# Fitting an antibody to a mixed polar and hydrophobic face of CinA

The site on the CinA protein poses a problem of mixed chemistry. Across its helices and a neighbouring strand, hydrophobic side chains lie among acidic and basic ones. A binder has to cover the former while giving the latter partners to replace any water it displaces.

The target sequence was: MISKKKITISVAESCTGGLLGAAITSVPGSSEYFFGGVVTYSNDSKENILKVQKSSMMMNGAVSKETAESMASGVRELFGTDIAISITGIAGPGGGTDVKPVGLVWMGVSTKDGNFAKKFNFKGNRDKIRSSAVDSALRLLIETINDLG

The starting antibody Fv was: VH: DVQLQESGPSLVKPSQTLSLTCSVTGDSVTDDWWSWIRKFPGNRLEYMGYVSHEGRIVYNPSLKSRISITRDTSKNQYYLDLNSVTTEDTATYYCANEYLGYWGQGTLVTVSA VL: DIVLTQSPATLSVTPGNSVSLSCRASQSVILFLHWYQQKSHESPRLLIKFLATRASGIPSRFSGSGSGTDFTLSINSVETEDFGMYFCQQAYSSNYTFGGGTKLEIK

Modelled complex:
């Protein structure tokens, strides 16, 4: 088989707790393109592992465009991959506010072309929100791969 | 508790535009991806396209010259227009969020003189 | 276009036995392969998403596996409600495609 140039990926998870990495690694041979990921569940771990600025999280919160972008950039650099996806959000049942309700999830993307983030408002209980976040992250990943090609 | 329902004509003449509406309840068209999928006689399925939560639209390339997908966030609806239909466009048309397992009941559209 | 070839076209089975349905992709789709069931006069029903993840409410007797080009839907101990059409679908390329289907019928 003639192989094509491969795209490498890494992930940073918070509210999904490793479910995205588990979905990706369910495919035998995923180590050829999936370099790894981290679960940065606390603000301290986002800072210490992914180098997300503490002042930015204090200003914008852990669930924000800015934090999602920094998490994606941090994990892309940590694993040296072409693409990185990050997830930070409020899976519930608690932790929401009127401004940042339960179901709010930001996903960051980092590539050679820069960083961006997408905002999602998922419905349902904690399990549904977490699983919907994994589904949407996978769809965002494939859209990003296609946009680079 | 999410429900989708297709509406539109069941008979369309060749060369005309097929127009369908999907009404969504229990979720917002701005919060998820929403698709059109059709099933031809003989059990062949074809993915037609989708609109993303942010309004990005992706079409099946084989249909891109004839298809339009739009949405109306105030009515919580999204739409399919397929131009210049032929009898080969006779199919059951579904609106769906197939990843969450929500499908409309399907509407048979017959293209006939 | 990515072509998905399903085999066999028809599979006859006695309830209680196990079966495997095959889907082969013309190029790698990584994990972006989904399985649907469709019974007569019903809308399709998502069974397995992203290669191996069961959709909500799907019994554990359904499982998916695969290698990026070769995919299998397994049904352990087939029940009478399982008879119908099964389709694979890839969502890797922008032109999502379906396989031609496998009909699961009573032997």
């Amino acid at each position: 088989m003639i192989s094509k140039k491969k795209i490498t990926i890494s992930v940073a998870e918070s509210c999904t707790g490793g479910l995205l990495g588990a979905a990706i690694t369910s495919v035998p041979g995923s180590s050829e393109y999936f370099f790894g990921g981290v679960v940065t569940y606390s603000n301290d771990s986002k800072e210490n592992i992914l180098k997300v600025q503490k002042s930015s999280m204090m200003m914008n919160g852990a669930v924000s465009k800015e934090t999602a972008e920094s998490m994606a950039s941090g994990v892309r650099e940590l694993f040296g991959t072409d693409i990185a996806i990050s997830i930070t959000g409020i899976a519930g049942p608690g932790g929401g506010t009127d401004v940042k309700p339960v179901g709010l999830v930001w996903m960051g993307v980092s590539t050679k072309d820069g960083n961006f983030a997408k905002k999602f408002n998922f419905k349902g209980n904690r399990d549904k929100i977490r699983s919907s976040a994994v589904d949407s992250a996978l769809r965002l990943l494939i859209e990003t791969i296609n946009d680079l090609g | 508790d999410v429900q989708l329902q297709e509406s539109g004509p069941s008979l369309v003449k060749p060369s005309q535009t097929l127009s369908l509406t999907c009404s969504v309840t229990g979720d917002s068209v701005t919060d998820d991806w929403w698709s059109w999928i059709r099933k031809f006689p003989g059990n062949r399925l074809e993915y037609m396209g989708y609109v993303s939560h942010e309004g990005r639209i992706v079409y099946n390339p084989s249909l891109k010259s004839r298809i339009s997908i739009t949405r109306d966030t105030s009515k919580n609806q999204y739409y399919l227009d397929l131009n210049s239909v032929t009898t080969e466009d006779t199919a059951t048309y579904y609106c769906a969020n197939e990843y969450l397992g929500y499908w409309g009941q399907g509407t048979l559209v017959t293209v006939s003189a | 276009d990515i072509v998905l070839t399903q085999s066999p076209a028809t599979l006859s089975v006695t309830p209680g036995n196990s079966v495997s349905l095959s889907c082969r992709a013309s190029q790698s789709v990584i994990l972006f392969l989904h399985w649907y069931q469709q019974k007569s006069h019903e809308s399709p029903r998502l069974l397995i998403k992203f290669l191996a993840t069961r959709a909500s409410g799907i019994p554990s007797r359904f499982s998916g596996s695969g290698s990026g080009t070769d995919f299998t839907l397994s049904i352990n101990s087939v029940e009478t409600e399982d008879f119908g059409m099964y389709f694979c679908q890839q969502a890797y390329s922008s032109n999502y495609t379906f396989g031609g289907g496998t009909k699961l019928e009573i032997k």

Every structure and binding effect described here was predicted by computer, not measured. The prefixes H: and L: mark the antibody's heavy and light chains, and unprefixed residues belong to CinA. Numbering runs sequentially along each chain, without an antibody scheme. Each variant was built on and compared with the baseline, the best design up to that point.

## Around the helix bearing Arg139, Ile142 and Glu143

The first variant combined H:p.Trp33Tyr in CDR-H1 with L:p.Tyr92Leu in CDR-L3. H:Trp33 had rested against Phe120, Ser136 and Arg139 and hydrogen-bonded to Glu143, while L:Tyr92 had touched Ile142 and bonded through its backbone to Asn146. The variant ranked level with the baseline and was set aside. H:Tyr33 retained only Arg139, and L:Leu92 met Met1 and Ile142 without the backbone bond. The contacts did not explain why these losses were tolerated.

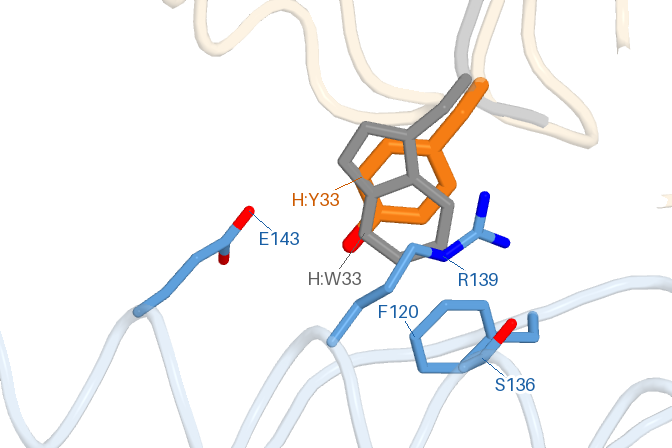
H:p.Trp33Tyr is shown with the old side chain gray, the new one orange, and target residues Phe120, Ser136, Arg139 and Glu143 blue. Only one of the repeated predictions is pictured each time, with dashes for its possible hydrogen bonds; some don't hold up in repeat predictions, and the text doesn't count them.

The same residues, facing Glu143 and Ile142 respectively, were next changed by H:p.Trp33Glu and L:p.Tyr92Trp. This pair ranked lower. H:Glu33 formed a salt bridge with Arg139 but sat near Glu143, which lost its hydrogen bond from H:Tyr50. L:Trp92 touched Ile2 and Ile142, and L:Lys49 gained a bond to Ser131. Repulsion between the carboxylates may have contributed, but the pairing did not isolate it.

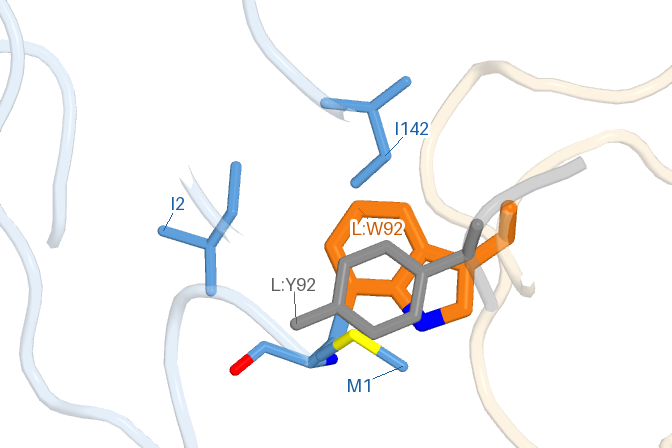
L:p.Tyr92Trp is shown beside Met1, Ile2 and Ile142.

In CDR-L1, L:p.Leu31Tyr replaced a leucine lying against Val27 and Leu138. The mutation was predicted to impair binding severely. The complex could not be modelled reliably, so no new contacts could be read. A long ring with a polar tip was probably a poor match for this hydrophobic spot.

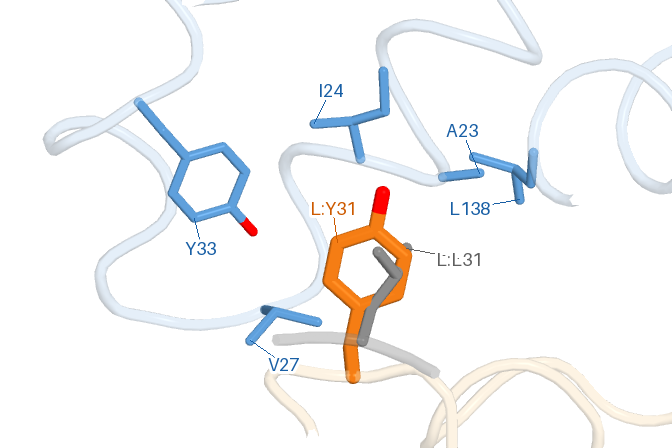
L:p.Leu31Tyr appears among Ala23, Ile24, Val27, Tyr33 and Leu138 of the target.

H:p.Arg56Lys altered a CDR-H2 arginine that formed salt bridges with Glu143 and Asp147. The ranking hardly moved, and arginine stayed. Lysine held only Asp147, while H:His53 gained contact with Lys118. The bridge from this position to Glu143 therefore seemed dispensable.

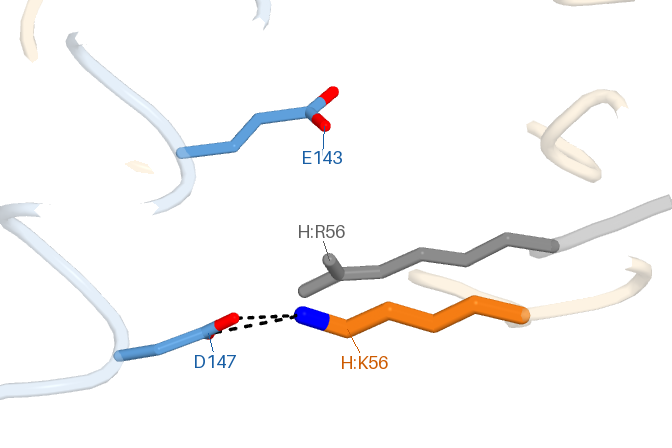
H:p.Arg56Lys is drawn with Glu143 and Asp147.

L:p.Tyr92Trp was then made alone, at the residue that touched Ile142 and bonded to Asn146. It underperformed in silico. The indole reached Met1, Ile2 and Ile142, but the backbone bond disappeared. Since the leucine variant had lost that bond without a net penalty, awkward accommodation of the larger ring seemed the likelier cause. This mutation could also have accounted for the earlier pair's decline.

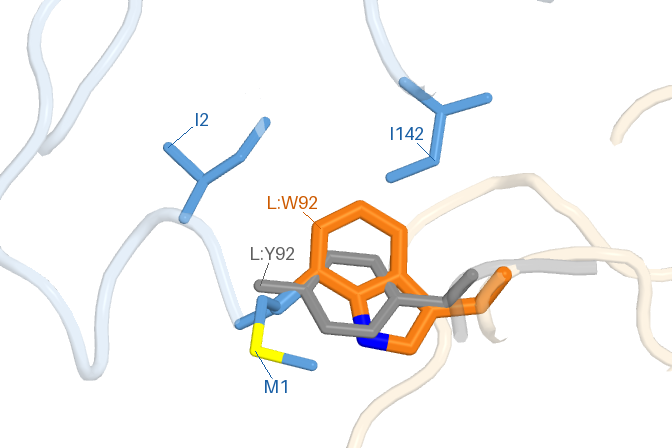
Met1, Ile2 and Ile142 accompany L:p.Tyr92Trp in this view.

L:p.Phe32Arg exchanged a CDR-L1 ring that covered Leu138 and Ile142. The variant ranked far lower, and no trustworthy bound arrangement emerged. Arginine presumably removed a hydrophobic cover and put a strongly hydrated charge against side chains unable to pair with it.

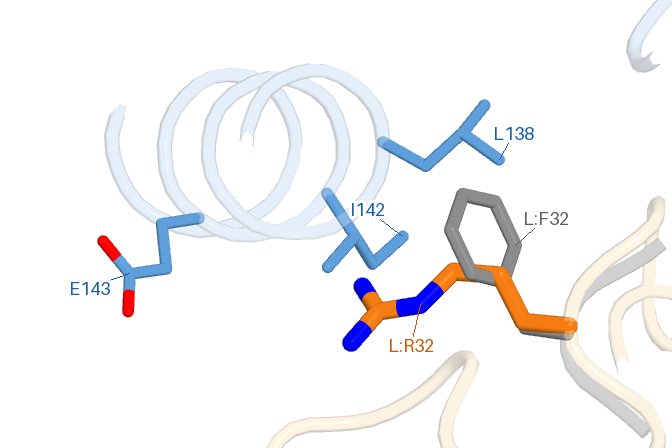
L:p.Phe32Arg is laid onto the earlier design's pose, with Leu138, Ile142 and Glu143.

## The polar end of the helix and the adjacent strand

With the starting design still the baseline, L:p.Ser94Asp changed a CDR-L3 serine that only grazed Asn146. It was predicted to improve binding and was carried forward. Aspartate settled against Asn146 and hydrogen-bonded to it. Its longer reach and ability to accept a bond from an amide probably turned a marginal contact into a useful one.

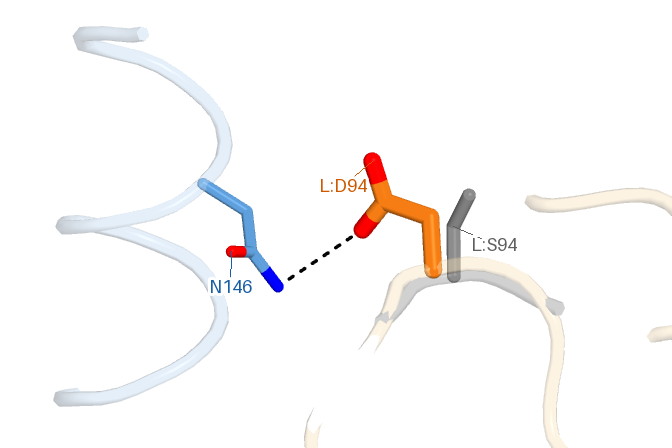
L:p.Ser94Asp is shown with Asn146.

The next variant joined H:p.Asp31Gln to L:p.Tyr92Phe. In the new baseline's model, H:Asp31 of CDR-H1 merely brushed Lys119, Phe120 and Asn121. L:Tyr92 touched Met1 and Ile142 and bonded to the Ile2 backbone as well as to Asn146. Predicted binding was about the same, so neither mutation was kept. H:Gln31 hydrogen-bonded to Asn121, while L:Phe92 retained Ile142 and Asn146 but let go of Met1 and Ile2. The effects may have been small or may have cancelled.

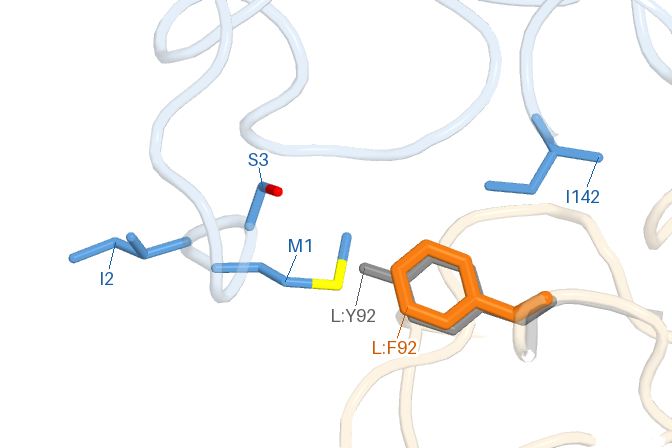
L:p.Tyr92Phe appears with Met1, Ile2, Ser3 and Ile142.

H:p.Ser52Arg replaced a CDR-H2 serine that had no persistent contact with CinA. This variant outperformed the baseline in silico and took its place. Arginine lay along Glu143 and formed salt bridges with it and Asp147. Elsewhere, H:Trp33 gained Leu140, and H:Glu54 lost its bridge to Lys118. Residues four apart share a face of a helix, so a long cation could plausibly serve both acids where serine fell short.

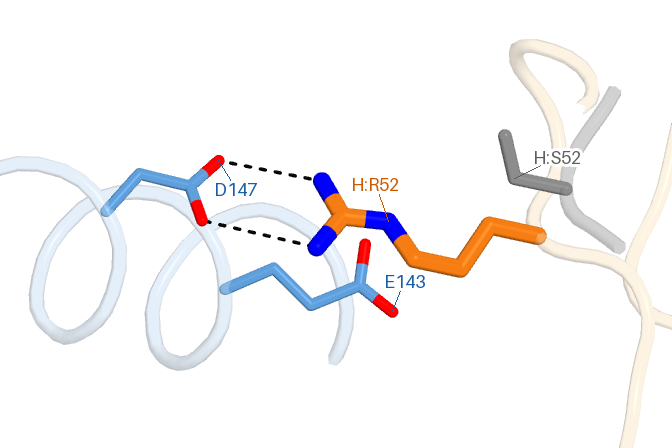
H:p.Ser52Arg is drawn beside Glu143 and Asp147.

H:p.Tyr50Met in CDR-H2 came together with L:p.Ala91Phe in CDR-L3. The tyrosine now only skimmed Arg139 and Glu143, as the alanine did Ile142. The combination ranked lower. H:Met50 found no lasting partner, L:Phe91 still made only glancing contact with Ile142, and L:Leu31 lost Ala23. Either mutation might have disturbed how the antibody's loops were supported, but the contacts did not settle this.

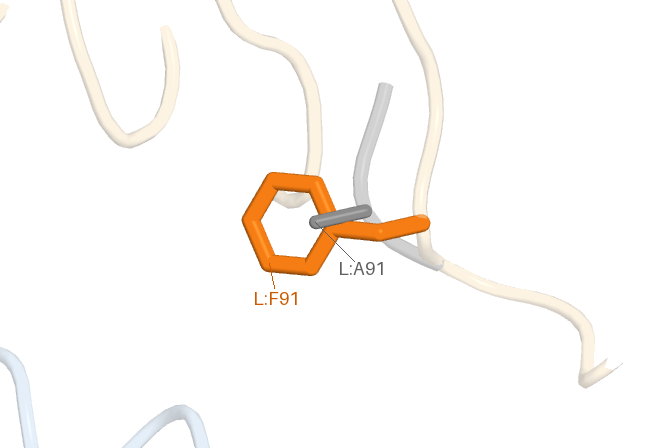
L:p.Ala91Phe is shown with no target residue near enough to draw.

H:p.Arg56Tyr removed the arginine that by now bridged only to Asp147. The result was a near tie, leaving the baseline unchanged. Tyrosine made no stable target contact, H:His53 gained a bond to the Lys119 backbone, and L:Leu31 lost Ala23. With H:Arg52 already serving Asp147, the charge at this position may have been redundant.

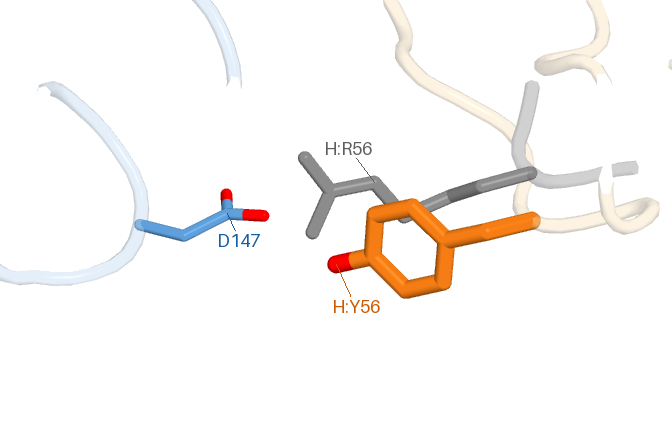
H:p.Arg56Tyr appears with Asp147.

## The Leu138 patch and neighbouring Asp135

L:p.Leu31Phe revisited the leucine nestled against Ala23, Val27 and Leu138. Binding was predicted to be impaired. Phenylalanine touched Ile24, Val27 and Leu138, while L:Ile30 lost Val27 and L:Tyr96 gained Arg139. The decline with both aromatic replacements suggested that the patch preferred leucine's size and shape, with tyrosine's hydroxyl perhaps adding a further cost.

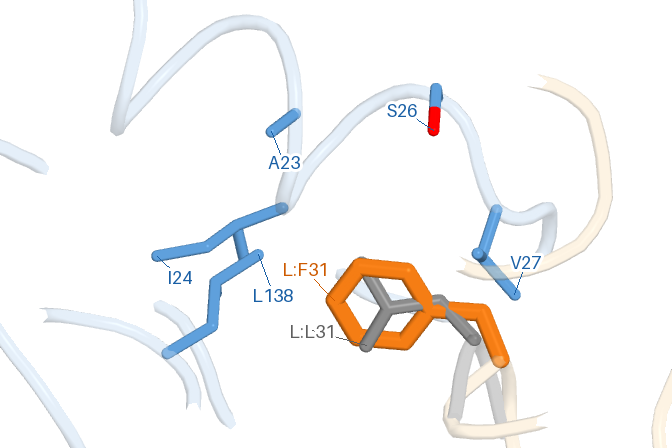
L:p.Leu31Phe is shown among Ala23, Ile24, Ser26, Val27 and Leu138.

L:p.Lys49His changed a framework lysine that hydrogen-bonded to Ser131 and lay against Asp135 in a salt bridge. The variant underperformed in silico. Histidine still touched Asp135 and hydrogen-bonded to it, but the salt bridge and Ser131 bond were gone. L:Tyr92 also lost a bond to the Met1 backbone, while L:Tyr96 gained Arg139. Being shorter and mostly uncharged at neutral pH, histidine was probably a poorer partner for the acid.

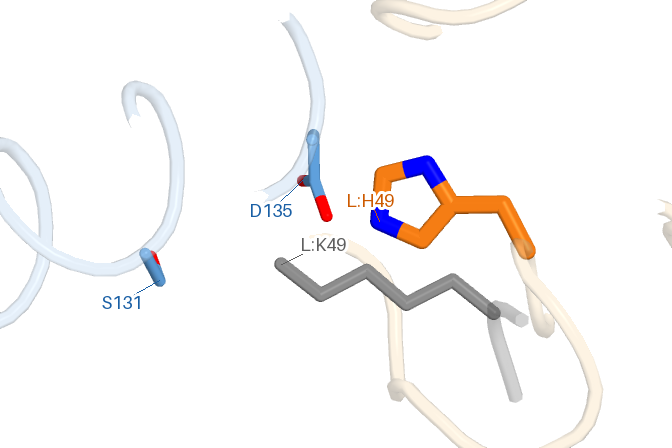
L:p.Lys49His is drawn with Ser131 and Asp135.

In CDR-H3, H:p.Leu100Tyr replaced a residue that touched Ser132 and bonded through its backbone to Lys128. No clear change in rank followed, and leucine remained. Tyrosine instead met Phe122 and hydrogen-bonded to Ser136, apparently trading one set of interactions for another of similar worth.

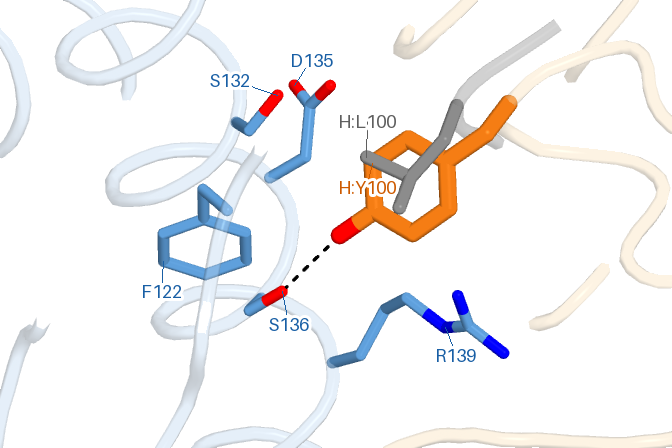
H:p.Leu100Tyr appears with Phe122, Ser132, Asp135, Ser136 and Arg139.

L:p.Phe32Leu was then combined with L:p.Lys49His, altering both the ring over Leu138 and Ile142 and the lysine at Ser131 and Asp135. The pair ranked far lower, and its placement on CinA was too uncertain to interpret. The drop exceeded that of the histidine mutation alone, suggesting that leucine could not replace the broad phenyl ring, at least in this background.

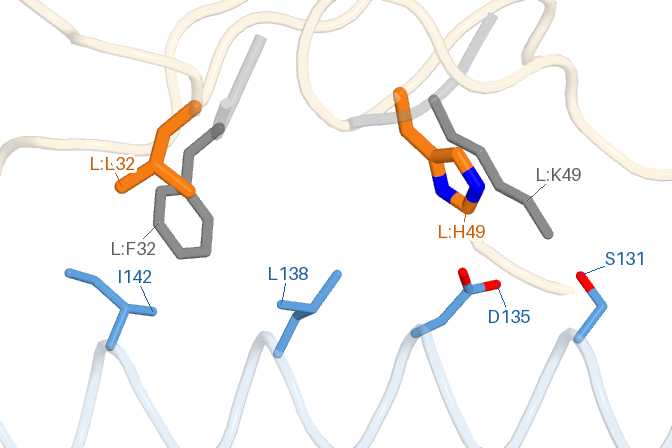
L:p.Lys49His and L:p.Phe32Leu are laid onto the earlier design's pose, with Ser131, Asp135, Leu138 and Ile142.

## The flanks at Phe116 and the target's amino terminus

H:p.His53Trp in CDR-H2 was paired with H:p.Glu98Asp in CDR-H3. The histidine had touched Lys118 and Leu140, with a backbone bond to Lys118, and the glutamate had scarcely reached Arg139. The variant ranked higher, and both mutations entered the baseline. H:Trp53 lost the backbone bond but spread across Phe116, Lys118 and Leu140, whereas H:Asp98 stayed at the fringe of Arg139. H:Asp31 gained a backbone bond to Lys118, and L:Tyr96 came against Arg139. Wider hydrophobic coverage by the indole was a plausible explanation, although neither mutation was tested alone.

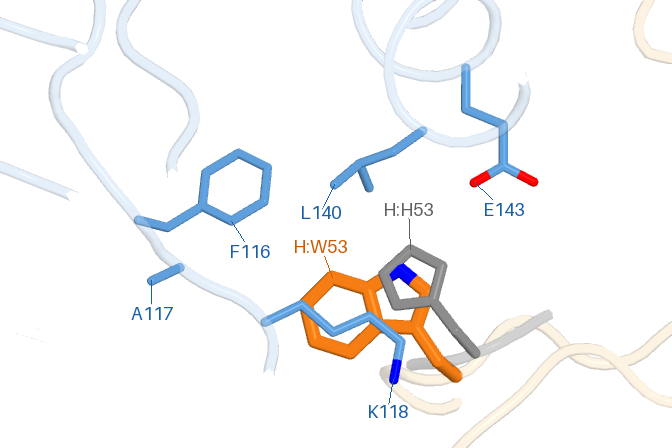
H:p.His53Trp is shown with Phe116, Ala117, Lys118, Leu140 and Glu143.

L:p.Tyr92Phe, now on its own, removed the hydroxyl from a residue that touched Ile142 and bonded to the Ile2 backbone and to Asn146. It performed about equally in silico, and tyrosine was retained. Phenylalanine lost the Ile2 bond but touched Met1 and Ile142 and preserved its backbone bond to Asn146. The hydroxyl thus appeared to add little, as often happens when water can supply an equivalent bond.

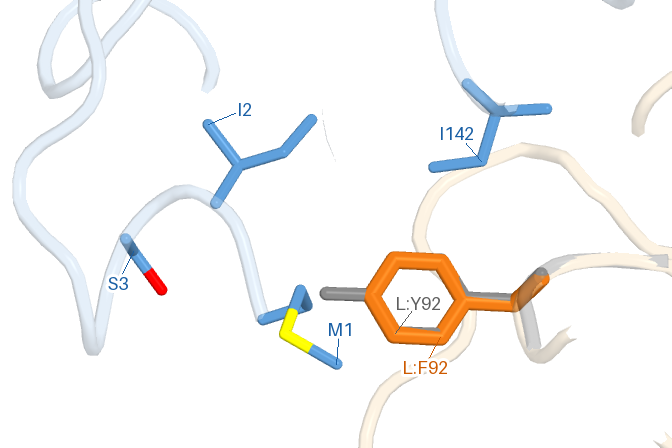
L:p.Tyr92Phe is drawn beside Met1, Ile2, Ser3 and Ile142.

## The whole interface

The best design carried L:p.Ser94Asp, H:p.Ser52Arg, H:p.His53Trp and H:p.Glu98Asp. It ranked far higher than the starting antibody, and its interface was predicted with confidence.

Its sequence was: VH: DVQLQESGPSLVKPSQTLSLTCSVTGDSVTDDWWSWIRKFPGNRLEYMGYVRWEGRIVYNPSLKSRISITRDTSKNQYYLDLNSVTTEDTATYYCANDYLGYWGQGTLVTVSA VL: DIVLTQSPATLSVTPGNSVSLSCRASQSVILFLHWYQQKSHESPRLLIKFLATRASGIPSRFSGSGSGTDFTLSINSVETEDFGMYFCQQAYSDNYTFGGGTKLEIK

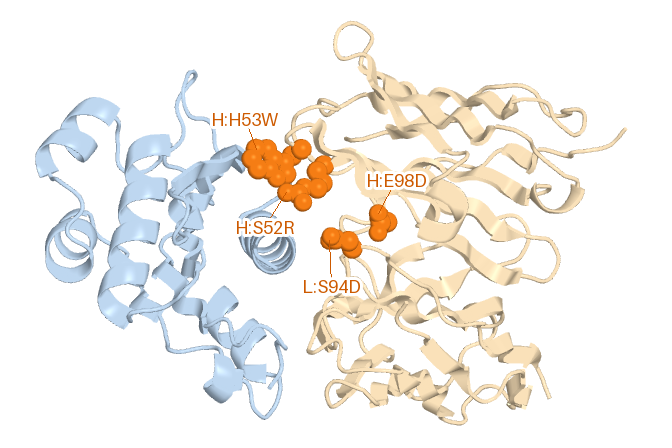
The final complex is shown with CinA pale blue, the antibody pale orange, and side chains that differ from the start as orange spheres.

The predictions favored closely fitted hydrophobic side chains over Val27, Leu138 and Ile142, with leucine at L:31 and phenylalanine at L:32. Around that patch they favored polar partners with sufficient reach: lysine at L:49 for Asp135, arginine at H:52 for Glu143 and Asp147, and aspartate at L:94 for Asn146. Toward Phe116 and Leu140, they favored tryptophan at H:53, tested only alongside aspartate at H:98. H:Trp33, H:Tyr99, L:Phe50 and L:Tyr96 supplied further aromatic contacts in the model, though their individual worth was not established.

There was latitude at H:56 and H:100, and L:92 accepted either tyrosine or phenylalanine. The predictions argued against aromatic rings at L:31, arginine and probably leucine at L:32, histidine at L:49 and tryptophan at L:92. They also disfavored methionine at H:50 combined with phenylalanine at L:91, and an acid at H:33 remained suspect. Overall, they favored preserving the light chain's fit on the hydrophobic patch while extending short side chains toward complementary polar groups nearby.